Client: Which surface does this minibinder cover on its target, a Nudix hydrolase domain-containing protein from Phycisphaerales?
Target: MPKAAPKDIEFIARGLATNRSRLLVCRNRKHGYCYLPGGHIDPGERAAEALAREFLEETGLTIAVGPFLLASENIFAQRNKPKHEFTALFHVEHADGPWPDPVPSLEDKLAFEWIELAALPESGLLPPTTLAWLMAGGPDQPTNSHEATWISDRQND
Starting binder: MTEAERKFVRTAARQMLTYYEGIDKSEITEEQLEKAAEKLAKKPHIRRAIEVYRKNGGRFLARFFER

Predicted structure:
Amino acid sequence: MPKAAPKDIEFIARGLATNRSRLLVCRNRKHGYCYLPGGHIDPGERAAEALAREFLEETGLTIAVGPFLLASENIFAQRNKPKHEFTALFHVEHADGPWPDPVPSLEDKLAFEWIELAALPESGLLPPTTLAWLMAGGPDQPTNSHEATWISDRQND
Amino acid sequence: MTEAERKFVRTAARQMLTYYEGIDKSEITEEQLEKAAEKLAKKPHIRRAIEVYRKNGGRFLARFFER
Repeated sequence: MPKAAPKDIEFIARGLATNRSRLLVCRNRKHGYCYLPGGHIDPGERAAEALAREFLEETGLTIAVGPFLLASENIFAQRNKPKHEFTALFHVEHADGPWPDPVPSLEDKLAFEWIELAALPESGLLPPTTLAWLMAGGPDQPTNSHEATWISDRQND
Repeated sequence: MTEAERKFVRTAARQMLTYYEGIDKSEITEEQLEKAAEKLAKKPHIRRAIEVYRKNGGRFLARFFER
């Protein structure tokens, strides 16, 4: 950890959406990295509300937010700025029938993509804690595994 | 590790070097990547992911993802 600690802990809600052995990711068009859809939880907002709001804002789609799946903690530096993030991951379903393919984007900077689960190990999905959790079986992991529902990582440990 | 497992760890390490540490993709040396991958491979969540993936024959087999 640098001398300066993060000034804030950021709380984020993200969604796990699947469709016929594919996983929905959000891809940054400029830099090419990908992550699960979602965003920051506003003060006073429930995590599930934030997730639905972010999804609607980014895609125009209404989701049903399902069960909680994973809490993850990531402590890292991003371009020398210290960061401390807590992410709550939920299962999500499209509320209005089958998922469209592709999922539309209302944000010029972002694309939404269905990636094959078989390609997940090579996807570079951020953060590595989430990717590792998915590779370990995601929601199908036994709940008595200590990392099935909770992963905490500090980058330089 | 198998080639697939090695690709997983190296891909994740490259993303950490570029996205978190801000190193330009074209400037990552093989030494930097190998060092980052070795460190990442030792983390408990990464070791568990490799172990489970290996036990599943290098396949991603999850009932939840087939819904």

Consultant: It covers a largely nonpolar helical patch, including target P121, L131, A132 and M135, bordered by strands, loops and the acidic E122 and D153. All structures and outcomes here are computed, and nothing is measured. Each design is compared with the baseline, the best so far.

Client: True or false: V52→F would favor binding.

Consultant: False; it is predicted to disfavor binding. Either side chain, in the binder's third helix, rests on target A136. The ring finds no new partner, so its bulk may fit poorly.

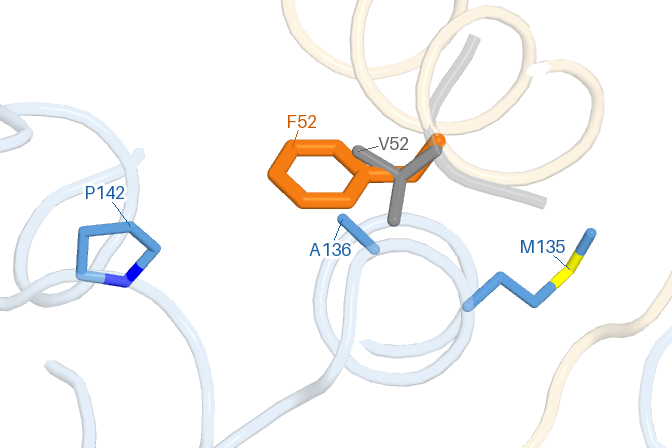
V52→F near target M135, A136 and P142, with the old side chain gray, the new one orange and target residues blue. The close-ups each come from a single predicted structure, whose polar contacts are dashed; the discussion ignores those that don't recur across predictions.

Client: Assume K7→I and M16→L are introduced. Is binding predicted to drop?

Consultant: No, it should stay about level. In the first helix, I7 still touches target E122 but cannot form lysine's salt bridge, while L16 keeps target P128 and loses Q155. Neither lost contact seems essential.

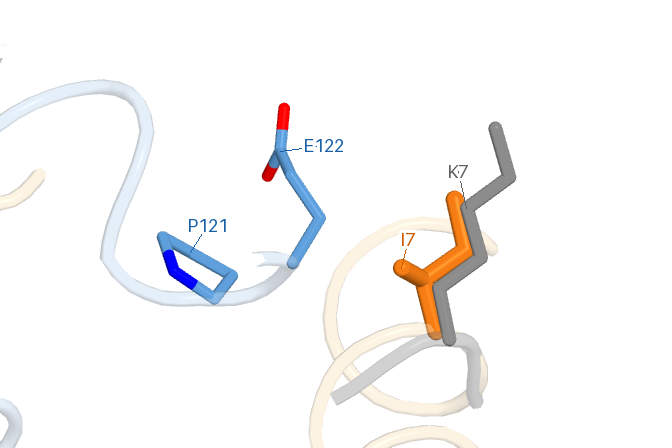
K7→I beside target P121 and E122.

Client: With K43→L and F64→Y, is the complex more or less stable?

Consultant: Far less stable, by prediction. Binder loop residue 43 loses its salt bridge to target D153 and its hydrogen bond to the R154 backbone, and nearby binder H45 loses packing. Y64 adds hydrogen bonds to target L16 and H91. The lost charge pair is a plausible cause, though not isolated.

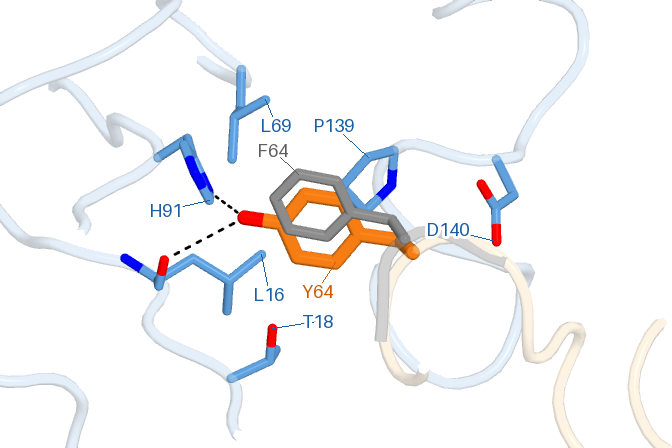
F64→Y among target L16, T18, H91 and P139.

Client: Would binding suffer with F8→L and V52→Y?

Consultant: Yes, it is expected to suffer. The smaller L8 keeps target P121 and M135 but no longer reaches L131. Y52 touches target A136 and G137, yet puts a ring where phenylalanine already fared poorly. Either could contribute.

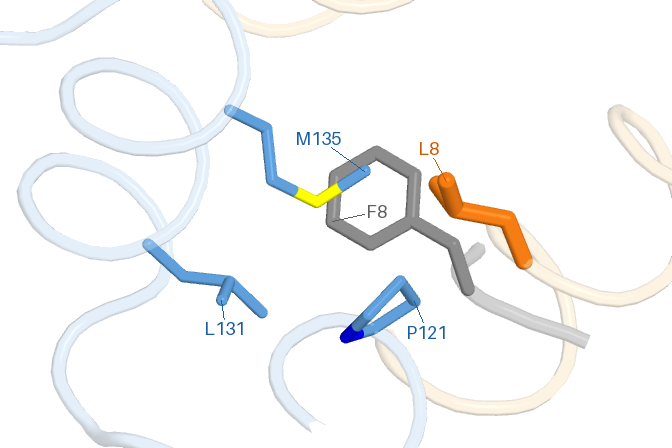
F8→L near target P121, L131 and M135.

Client: How do R48→V and E66→H change affinity?

Consultant: They lower the predicted affinity. Binder R48 hydrogen-bonds to target Q141 and S145 and lies against E147; short, nonpolar valine only grazes A136. Position 66 gives up just a faint contact with target S21, so I suspect the arginine matters more.

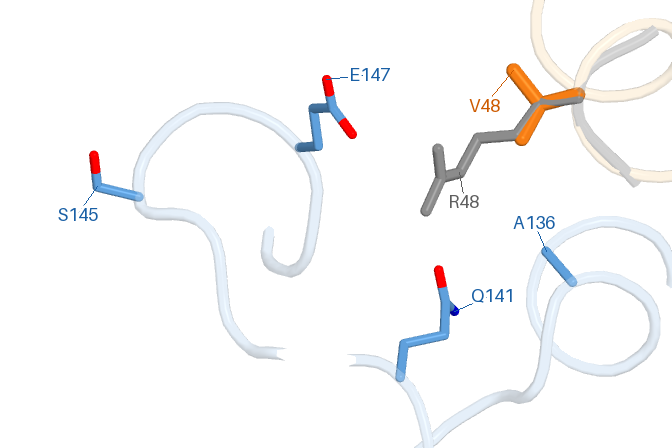
R48→V near target A136, Q141, S145 and E147.

Client: Do H45→S and V52→A reduce affinity?

Consultant: Yes, in the model they do. Binder H45 nestles among target T129, A132, I151 and D153, whereas serine merely brushes T129 and I151. A52 still meets target A136, but binder R48 loses its hydrogen bonds. Shrinking both side chains may leave this area underfilled.

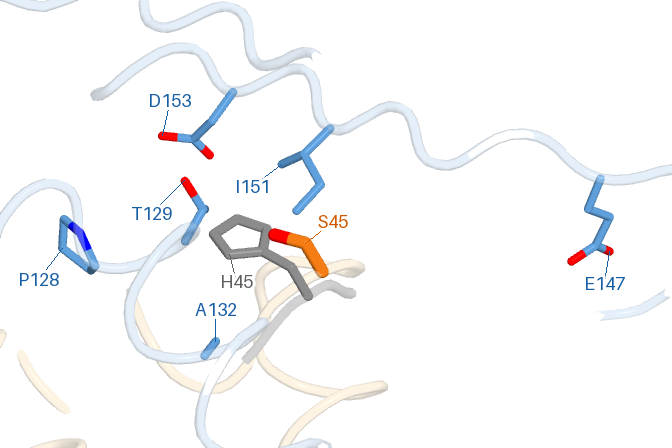
H45→S near target T129, A132, I151 and D153.

Client: True or false: G22→A with H45→E would favor binding.

Consultant: False; the pair is computed to weaken it. E45 keeps target T129 and I151 but loses A132 and D153, whose negative charge may repel it. A22 loses a faint contact with target R79, and binder Y20's backbone bond to R79 also goes, so the blame may be shared.

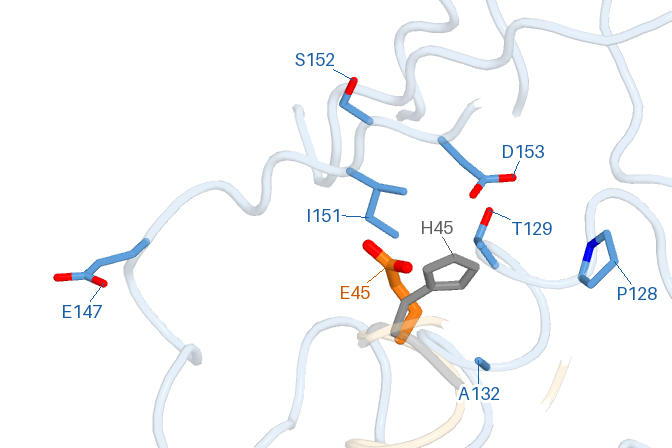
H45→E near target T129, I151 and D153.

Client: Suppose E66→L goes in. Is binding predicted to drop?

Consultant: No, it is predicted to rise, making this the baseline. In the binder's tail, glutamate grazes target S21 and leucine grazes P139. Such light contacts explain little, though leucine may suit the nonpolar proline.

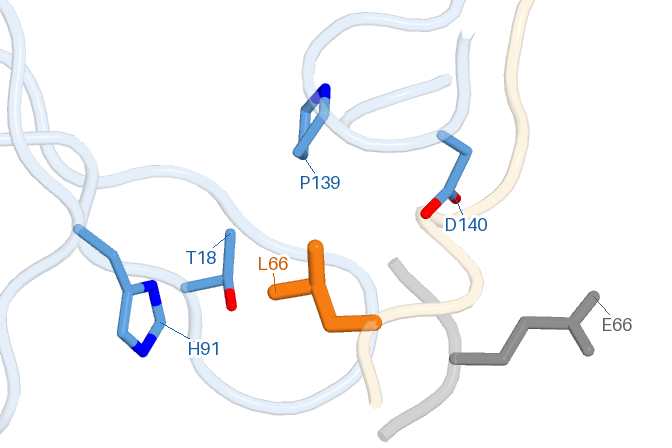
E66→L near target T18, H91 and P139, with the old binder laid onto the new pose.

Client: Would Q15→M and I46→M make the complex more or less stable?

Consultant: More stable in the prediction, and both carry forward. M15 keeps target G124 and L126 and adds Y33, while M46 settles against target A132, which isoleucine hardly reaches. Flexible, nonpolar methionine plausibly fits these surfaces better, but the credit cannot be divided.

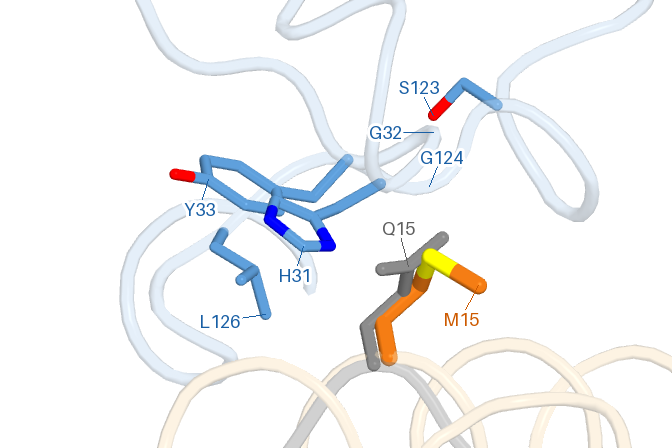
Q15→M near target Y33, G124 and L126.

Client: If F64→M is made, does binding suffer?

Consultant: No, it is expected to hold steady. In this baseline, binder F64 lies against target T18, L117, L134, G138 and P139, while methionine meets only D140. Binder F65 picks up target L16 and L134, perhaps compensating.

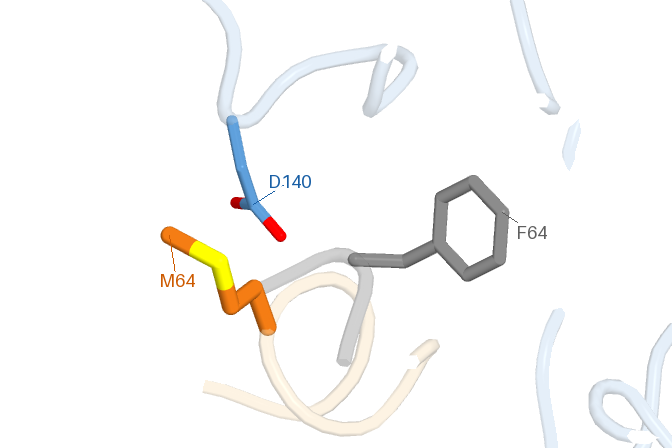
F64→M beside target D140, with the old binder laid onto the new pose.

Client: What do A12→G and F64→R do to affinity?

Consultant: They sharply lower the modelled affinity. R64 abandons the ring's packing and only skims target D140, and G12 loses a light touch on target L131. Glycine may loosen the first helix, or the charge may suit the tail's surroundings poorly.

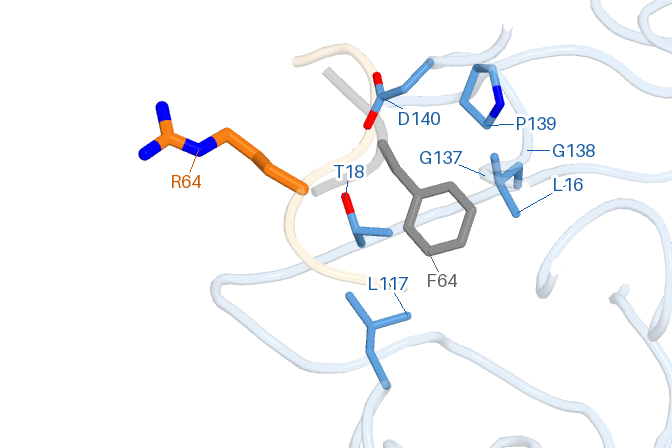
F64→R near target T18, L117, P139 and D140.

Client: Do K39→F and L40→Q reduce affinity?

Consultant: Yes, predicted affinity falls. In the second helix, F39 trades hydrogen bonds to target Q155 and N156 for packing on that loop. Polar Q40 leaves target P128, as does binder M16, so uncovering that proline may be costly.

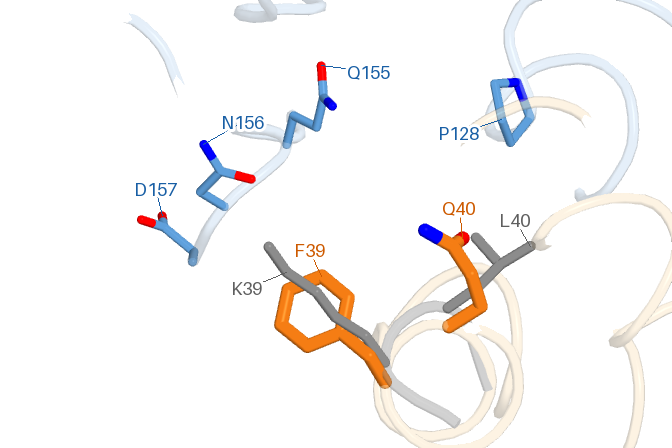
K39→F and L40→Q near target P128, Q155 and N156.

Client: True or false: F64→Q would favor binding.

Consultant: False; predicted binding is essentially unaffected. Glutamine sheds the ring's contacts and just brushes target D140, while binder F65 gains target L16 and L117. As with methionine, the ring seems dispensable, so its loss alone hardly explains the arginine design.

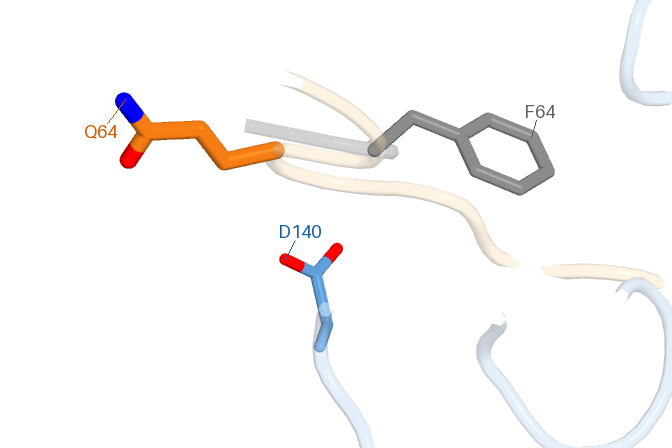
F64→Q beside target D140, with the old binder laid onto the new pose.

Client: Assume K7→R and Y19→K are introduced. Is binding predicted to drop?

Consultant: No, it is predicted to rise, and both join the baseline. R7 has less contact with target E122 than lysine does. K19 keeps target Y33 and L126, presumably through its nonpolar stem, but loses Q78. These contacts do not explain the gain.

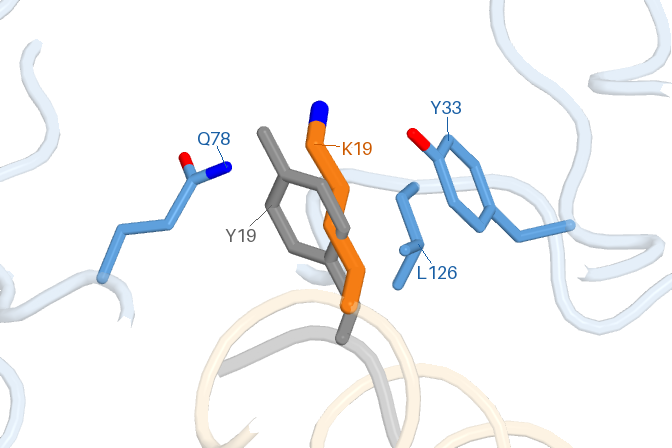
Y19→K near target Y33, Q78 and L126.

Client: With T11→S and A62→I, is the complex more or less stable?

Consultant: About equally stable, as modelled. S11 keeps threonine's contact with target E122. Position 62 moves from grazing target L117 and A118 to packing against L134 and G137, while binder M46 loses target A132. Gains and losses may cancel.

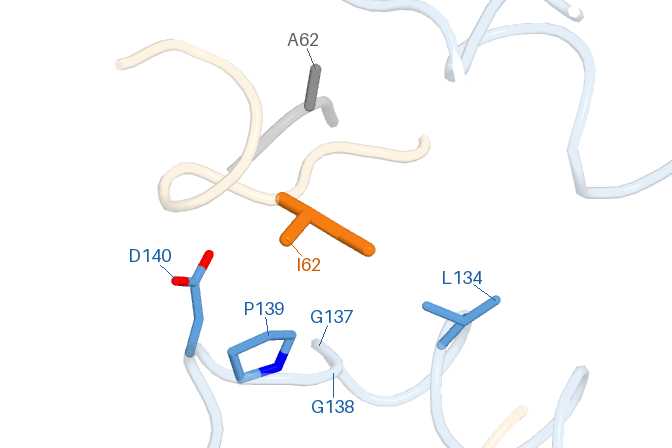
A62→I near target L134 and G137, with the old binder laid onto the new pose.

Client: Would binding suffer with A49→N and F64→W?

Consultant: Yes, badly, according to the prediction. Binder F64 now only grazes target T18 and D140, while tryptophan packs widely, including on L16, L23 and L134. N49 stays on target A132, but binder H45 loses that contact. Polar asparagine may crowd the site, or tryptophan may displace the tail; more contacts need not help.

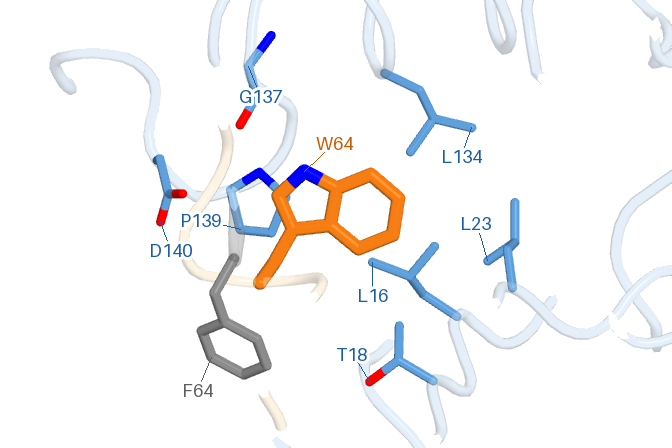
F64→W among target L16, T18, L23 and L134.

Client: How do K43→H and F65→H change affinity?

Consultant: They lower the computed affinity greatly. Shorter, mostly neutral H43 hydrogen-bonds to target D153 but loses the salt bridge and the backbone bonds to R154 and Q155. H65 keeps its backbone bond to target D140 but leaves P139. Both designs replacing K43 fare very poorly, though each has a second mutation.

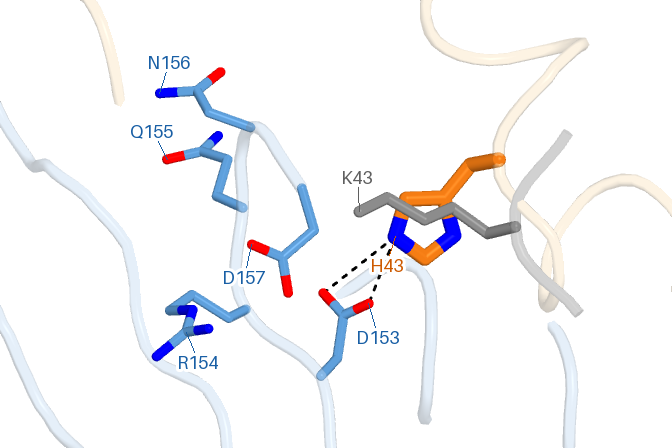
K43→H near target D153, R154 and Q155.

Client: Which design is best overall?

Consultant: The one carrying K7→R, Q15→M, Y19→K, I46→M and E66→L. It is predicted to bind far better than the start, with a confidently modelled interface.
Final binder: MTEAERRFVRTAARMMLTKYEGIDKSEITEEQLEKAAEKLAKKPHMRRAIEVYRKNGGRFLARFFLR

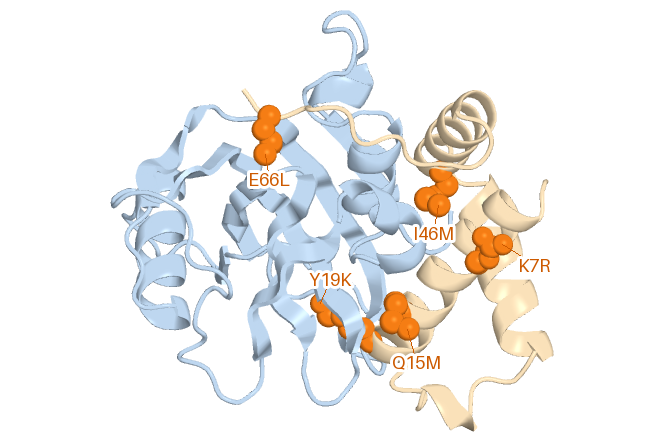
The final complex, target pale blue and binder pale orange, with side chains that differ from the start as orange spheres.

Client: What does this target want from a binder?

Consultant: The predictions favor nonpolar cover on its helical patch: binder F8, Y53 and F60 around target P121 and M135, binder M16 and L40 on target P128, and binder M46, A49 and V52 along target A132 and A136. At the edges, they favor methionine at binder 15, lysine at 19 and leucine at 66.

They also favor long, positive side chains at binder 39, 43 and 48, reaching target N156, D153 and Q141 respectively, with histidine at binder 45. Much of this rests on paired mutations.

Avoid a ring at binder 52, and be wary of a small or acidic residue at 45 or losing the charge at 43. Binder 64 tolerates methionine or glutamine, whereas tyrosine, arginine and tryptophan appear only in pairs predicted to bind far worse.